# Mutations in a minibinder against ribosomal protein S24e

The target is the archaeal 30S ribosomal protein S24e.

Target sequence: MEIIERKENTLLGRVEIFFALNHANAPTPSLSKMIEMVMKLEPGSKKDLIYIKNVNTRFGMARTNGLALIYESEEDANLEPEYIKSRHEIPEESSAEVSEGGDE

Starting binder sequence: SPAMRAARFLHRAFRRYLRRQGVSPDQEIEDGFAVVRDRIIEQAMRGGLSEDEMERMLVAYLAKMLERARAAAQ

Computed backbone of the complex, before any changes:
Amino acid sequence: MEIIERKENTLLGRVEIFFALNHANAPTPSLSKMIEMVMKLEPGSKKDLIYIKNVNTRFGMARTNGLALIYESEEDANLEPEYIKSRHEIPEESSAEVSEGGDE
Amino acid sequence: SPAMRAARFLHRAFRRYLRRQGVSPDQEIEDGFAVVRDRIIEQAMRGGLSEDEMERMLVAYLAKMLERARAAAQ
């Protein structure tokens, strides 16, 4: 994950990171994966206070751009619309909950 | 457009609030307002907020921004 621009927004209580990902020969990273990458770039950041938005992959290219917002508090994060917050609360659809324990 | 009308309303409310607070906005406050304005417009376009509701939201965000600006100046 490459940082294109980093801005601290003290009045809104957040850090704003415009990033790019190069993922040759791989699918676009999941939301959870991008959050993990942001946590590595910003030590001390909390998973629940990180929001990824404006994710765009150029068609036919292995390059994805996005915006990461790192909030100081849950109160500050209320600046995010509900549909963005919901997207971050729901795991990406990987239904590995097939009853694999039922091999018998 | 309704979004442009809302933007003009919010800008007038922003200036009015800062005047009442005795604050001249710097660039940081202006930038913060722009983000808050766009958030309120987005909600208004989806949920049909009244002007009173938009102004209440704006004032709540501005109050917090000014509190932080004052704390940073200490």

Every structure and binding outcome here comes from prediction, and none has been measured.

## R39W

Q: If you try R39W in the binder's second helix, what outcome for binding do you anticipate?

A: A predicted decline, so the starting design remains the incumbent. R39 hydrogen-bonds to the backbone of target L79 and rests against both L79 and P81. Tryptophan keeps the L79 contacts but loses P81, and its bulky double ring may fit this site poorly.

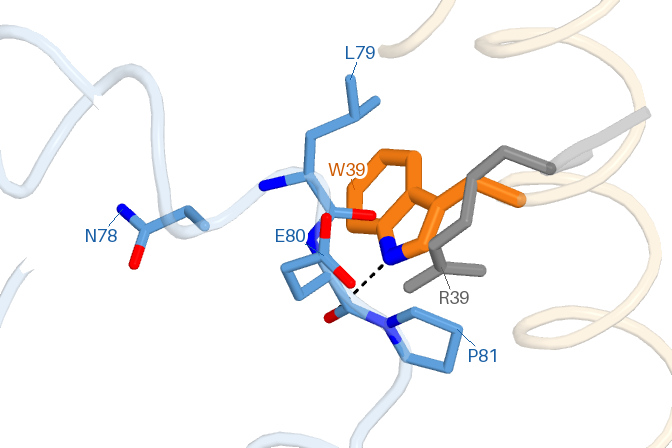
R39W beside target N78, L79, E80 and P81, with the old side chain gray, the new one orange and target residues blue. Dashes in these pictures mark polar contacts in a single prediction; the description keeps to bonds found in a majority of the models.

## G32A

Q: Is G32A, in helix 2, likely to strengthen binding?

A: Yes, the prediction improves, and this candidate becomes the incumbent. Glycine only grazes target L12, whereas alanine nestles against L11 and L12. The added methyl group probably fills a small hydrophobic gap. Elsewhere, binder M65 loses contact with target L12, and binder R68 loses its hydrogen bond to the backbone of target L11.

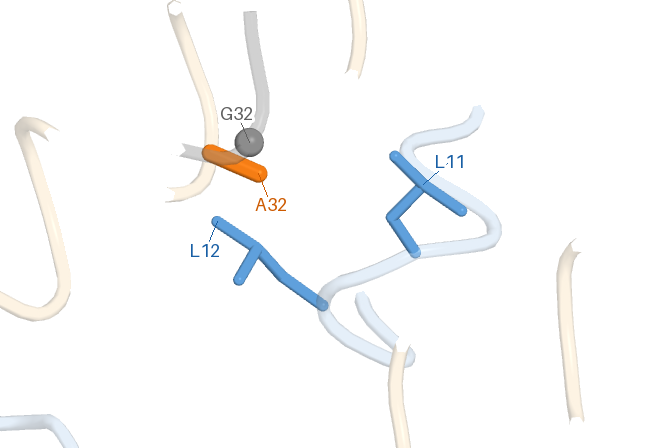
G32A beside target L11 and L12.

## R68K

Q: Is this binder improved by R68K, in helix 3?

A: It appears not; predicted binding worsens. Lysine keeps arginine's contact with target L11 and its salt bridges to E72 and D76, and also reaches G13. However, binder R39 loses a hydrogen bond to the backbone of target N78, and binder K64 loses its bridge to target D76. Positive charge alone seems insufficient to preserve the surrounding contacts.

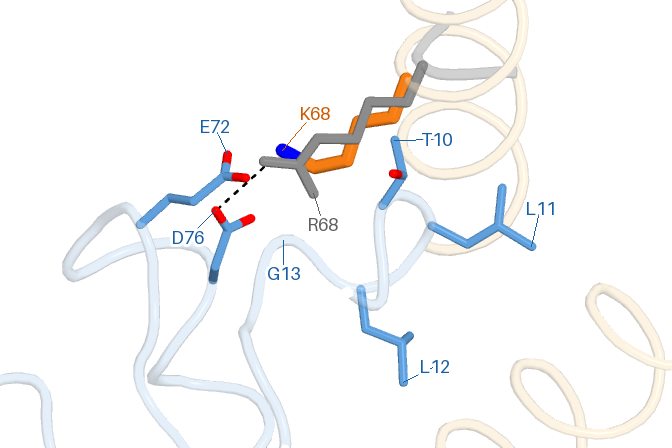
R68K near target L11, G13, E72 and D76.

## R68F

Q: Would R68F be a step backward for this binder?

A: Yes, modelled binding worsens greatly. Phenylalanine cannot pair with target E72 and D76 as arginine does. It finds no stable contact of its own, and the binder adopts a different pose.

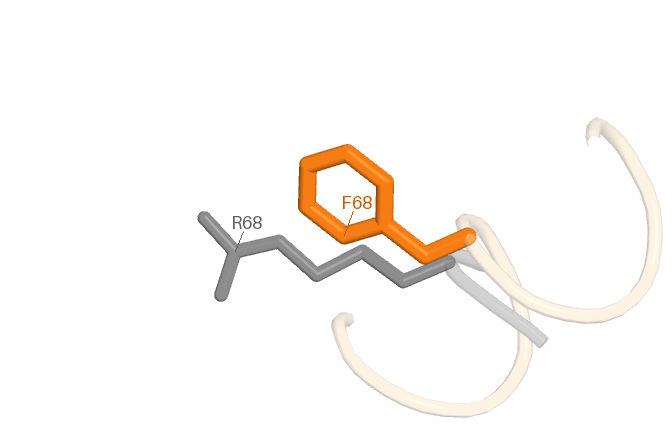
R68F, with the incumbent laid onto the candidate's pose.

## K64Y

Q: Is predicted binding increased, decreased or unchanged by K64Y, in helix 3?

A: Sharply decreased. Lysine forms salt bridges with target E75 and D76, while tyrosine offers only a hydrogen bond to D76, and the binder shifts. This acidic patch probably needs a positively charged partner.

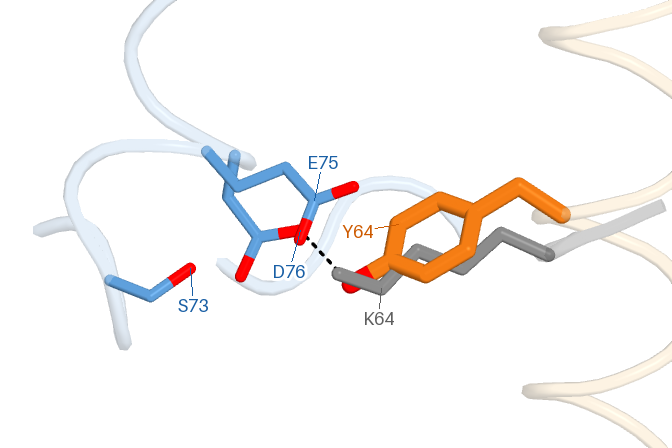
K64Y near target S73, E75 and D76.

## R68E

Q: What outcome for binding do you anticipate from R68E?

A: A steep predicted decline. The binder can no longer be placed reliably on the target. Glutamate reverses the charge that pairs with target E72 and D76, so repulsion is a plausible cause.

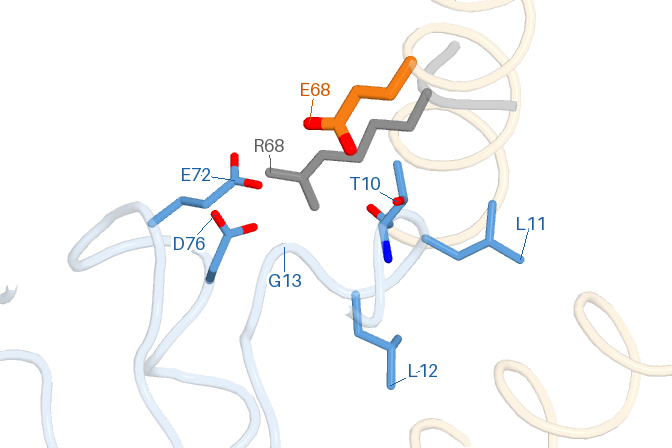
R68E laid onto the incumbent's pose, near target L11, E72 and D76.

## A32L

Q: Is A32L likely to strengthen binding?

A: No, it is predicted to weaken it severely. Alanine fits against target L11 and L12, but with leucine no convincing complex emerges. Since alanine outperforms both glycine and leucine, the space seems to hold little more than a methyl group.

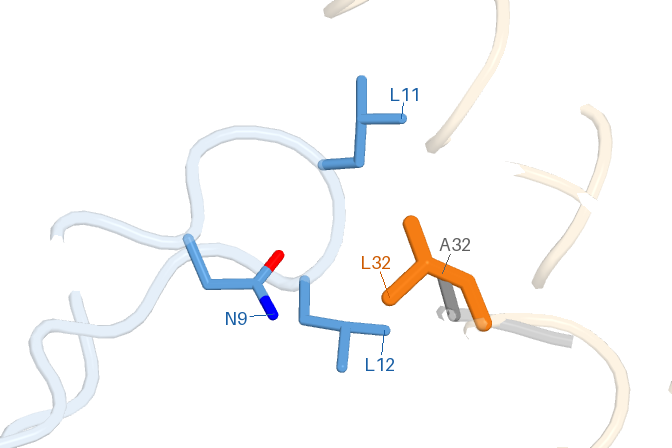
A32L beside target N9, L11 and L12.

## Y61F

Q: Is this binder improved by Y61F, in helix 3?

A: It appears not; computed binding worsens. The mutation removes only a hydroxyl group, and both rings lie against target L79. Binder R39 even gains contact with target P81, so the contacts do not explain the decline.

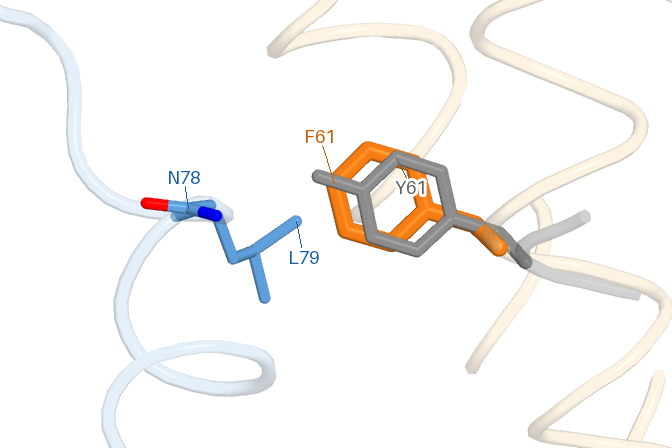
Y61F beside target N78 and L79.

## E28D

Q: Would E28D, in helix 2, be a step backward?

A: No, the prediction is more like standing still, and the incumbent stays. Glutamate leans on target L11, while the shorter aspartate keeps the charge but only brushes K7 and L11. Close packing here seems dispensable.

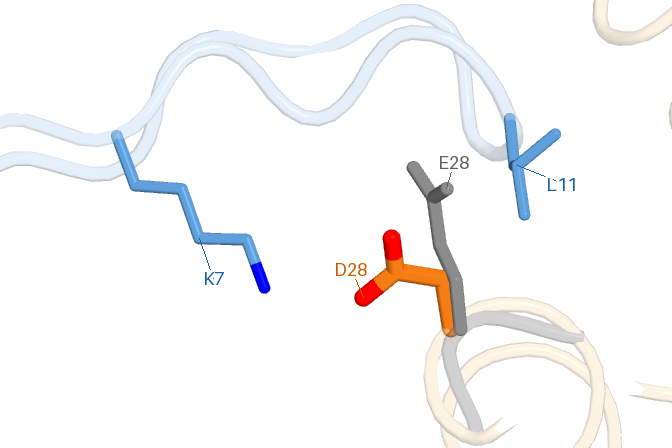
E28D near target K7 and L11.

## A69R

Q: How would you classify binding after A69R, in helix 3: increased, decreased or unchanged?

A: About unchanged in the prediction, so alanine stays. Either side chain scarcely reaches target L11, suggesting a peripheral position with room for extra length and charge.

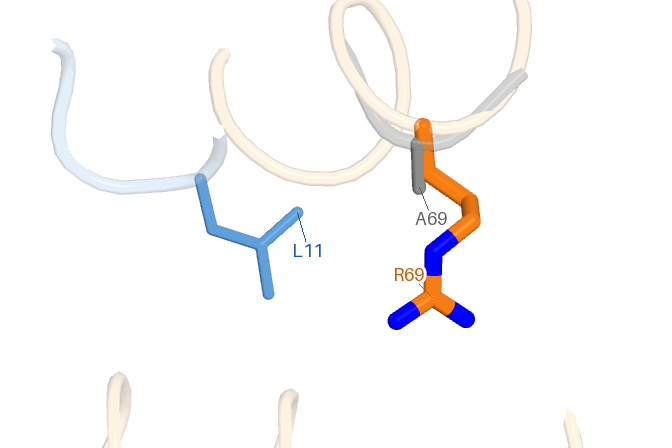
A69R near target L11.

## Y61I

Q: If you try Y61I, what do you expect for binding?

A: Essentially no predicted change, and tyrosine is kept. Isoleucine only skims target L79, which tyrosine contacts fully. Binder R68 also loses contact with target L11, and binder R39 comes near the similarly charged target K85, with no evident net cost.

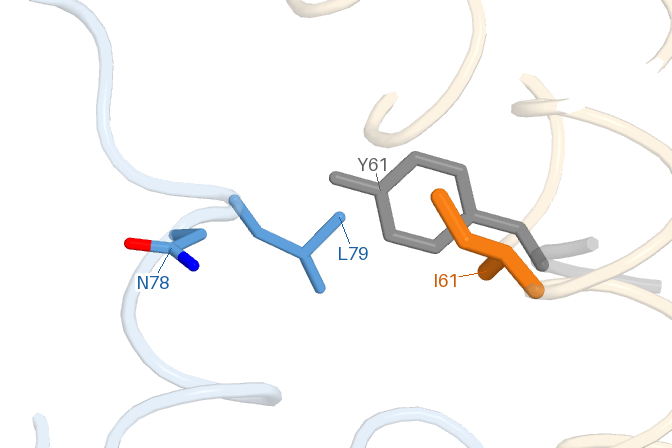
Y61I beside target N78 and L79.

## R39H

Q: Is R39H likely to strengthen binding?

A: Yes, modelled binding improves, and R39H joins G32A in the incumbent. Arginine hydrogen-bonds to the backbone at target N78 and L79. Histidine keeps the N78 bond and still rests on L79. Meanwhile, binder E42 gains packing and a backbone hydrogen bond with target E82, although binder R68 leaves target L11. The compact polar ring may let helix 2 settle closer to E82.

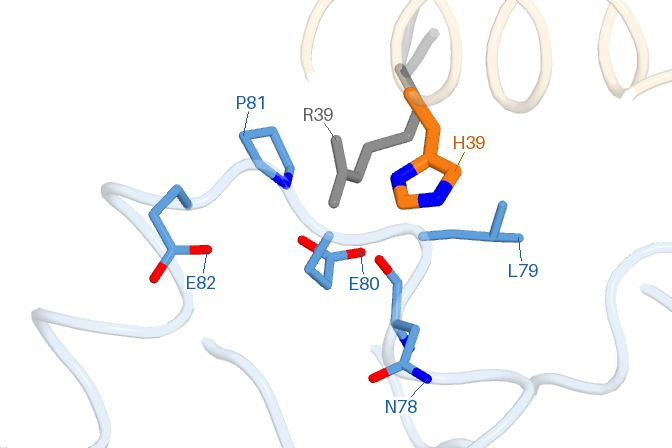
R39H near target N78, L79, P81 and E82.

## M65E

Q: Is this binder improved by M65E, in helix 3?

A: It appears not; predicted binding is far worse. Methionine lies against target L11, and with glutamate the binder has no dependable placement. Burying a charge against that leucine is probably costly.

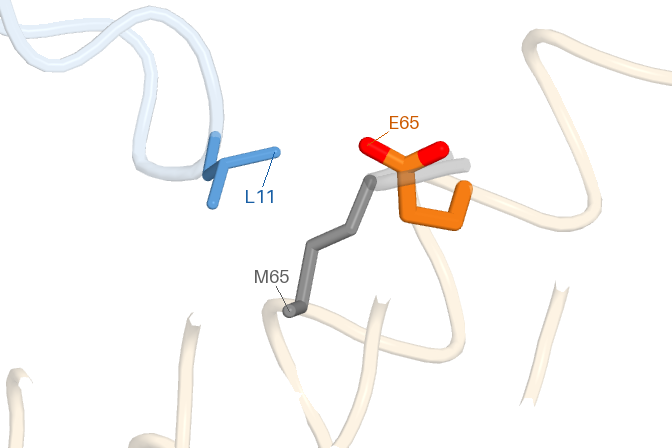
M65E beside target L11.

## R68L

Q: Would R68L be a step backward?

A: Yes, a large one in predicted binding. In the incumbent, R68 rests on target T10 and bridges to E72 and D76. Leucine cannot supply those charge pairs, which may be why the bound arrangement becomes uncertain.

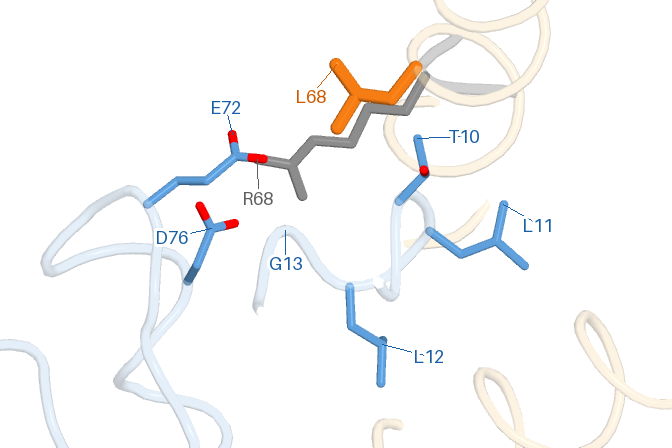
R68L laid onto the incumbent's pose, near target T10, E72 and D76.

## E28F

Q: Does E28F leave predicted binding increased, decreased or unchanged?

A: Decreased. Although hydrophobic, phenylalanine makes only glancing contact with target L11, where glutamate sits snugly. Aspartate loosens that contact without penalty, so the ring's bulk or the lost negative charge is a likelier cause.

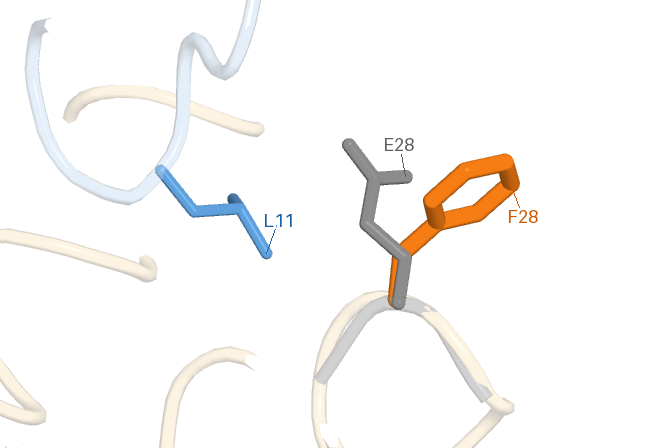
E28F beside target L11.

## R68I

Q: What do you anticipate for binding if you try R68I?

A: A predicted decline. Isoleucine contacts target T10 and L11 but forfeits arginine's bridges to E72 and D76, and binder K64 loses its bridge to target E75. The hydrophobic contact apparently cannot compensate.

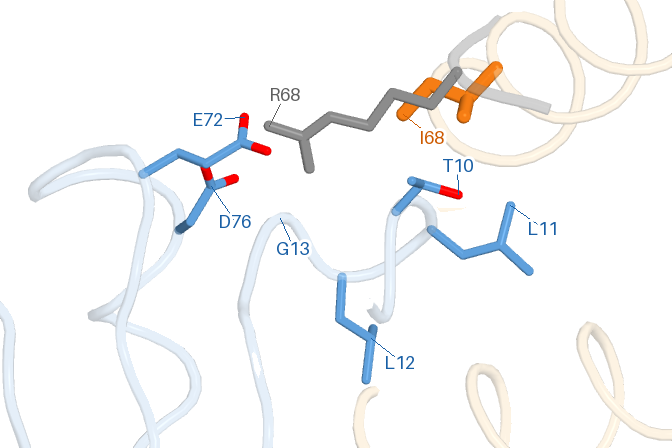
R68I near target T10, L11, E72 and D76.

## Y61I with H39 in place

Q: Is Y61I likely to strengthen binding now that the incumbent carries R39H?

A: No, it is again predicted to be about neutral and is not kept. Contact with target L79 becomes faint, as before, suggesting that tight packing from this position is not essential.

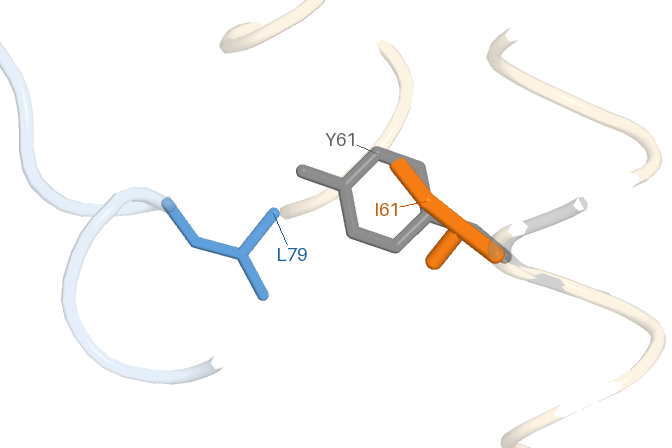
Y61I beside target L79.

## Y61M

Q: Is this binder improved by Y61M?

A: It appears not; computed binding hardly changes, and the incumbent stays. The flexible, hydrophobic methionine takes over tyrosine's contact with target L79, so an aromatic ring seems unnecessary.

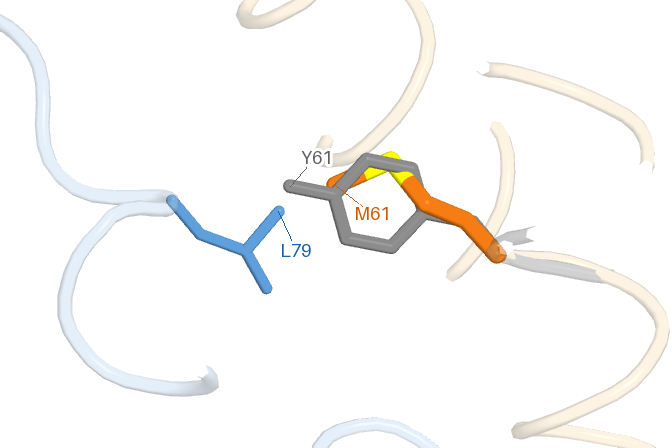
Y61M beside target L79.

## The design with G32A+R39H

The best design overall carries G32A+R39H. Its predicted binding is far better than that of the start, and its interface is modelled with confidence.

Final binder sequence: SPAMRAARFLHRAFRRYLRRQGVSPDQEIEDAFAVVRDHIIEQAMRGGLSEDEMERMLVAYLAKMLERARAAAQ

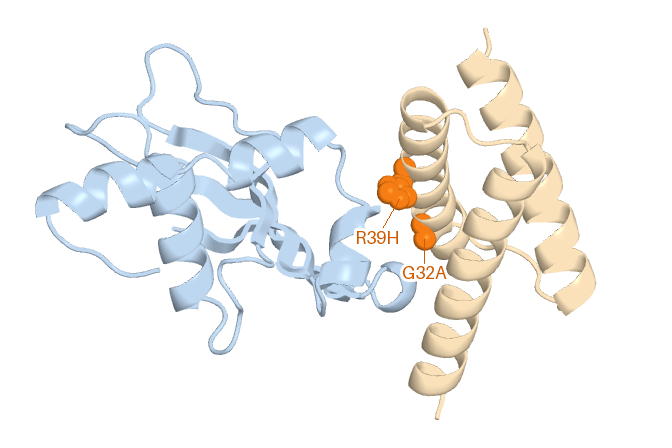
The whole final complex, with the target pale blue, the binder pale orange and the G32A+R39H side chains as orange spheres.

## What this target wants from a binder

At target L11 and L12, the predictions favor closely fitted hydrophobic side chains. Binder I29, A32, V35 and M65 cover this patch, though I29 and V35 are not varied here. Position 32 does best with alanine, as glycine seems too small and leucine too large. Position 65 strongly prefers methionine to glutamate.

At target E72, E75 and D76, they favor positive charge from binder K64 and R68. Tyrosine at 64 fares badly, and every replacement tried at 68 does worse, even lysine.

Along target N78 to E82, they favor histidine at binder position 39 over arginine or tryptophan, with binder E42 and R46 reaching target E82.

Other binder positions are more forgiving. Position 28 accepts either acidic residue, 69 accepts alanine or arginine, and 61 accepts tyrosine, isoleucine or methionine. Even so, the predictions argue against phenylalanine at 28 or 61. Above all, they favor avoiding bulk at 32, an acid at 65, and loss of positive charge at 64 or 68.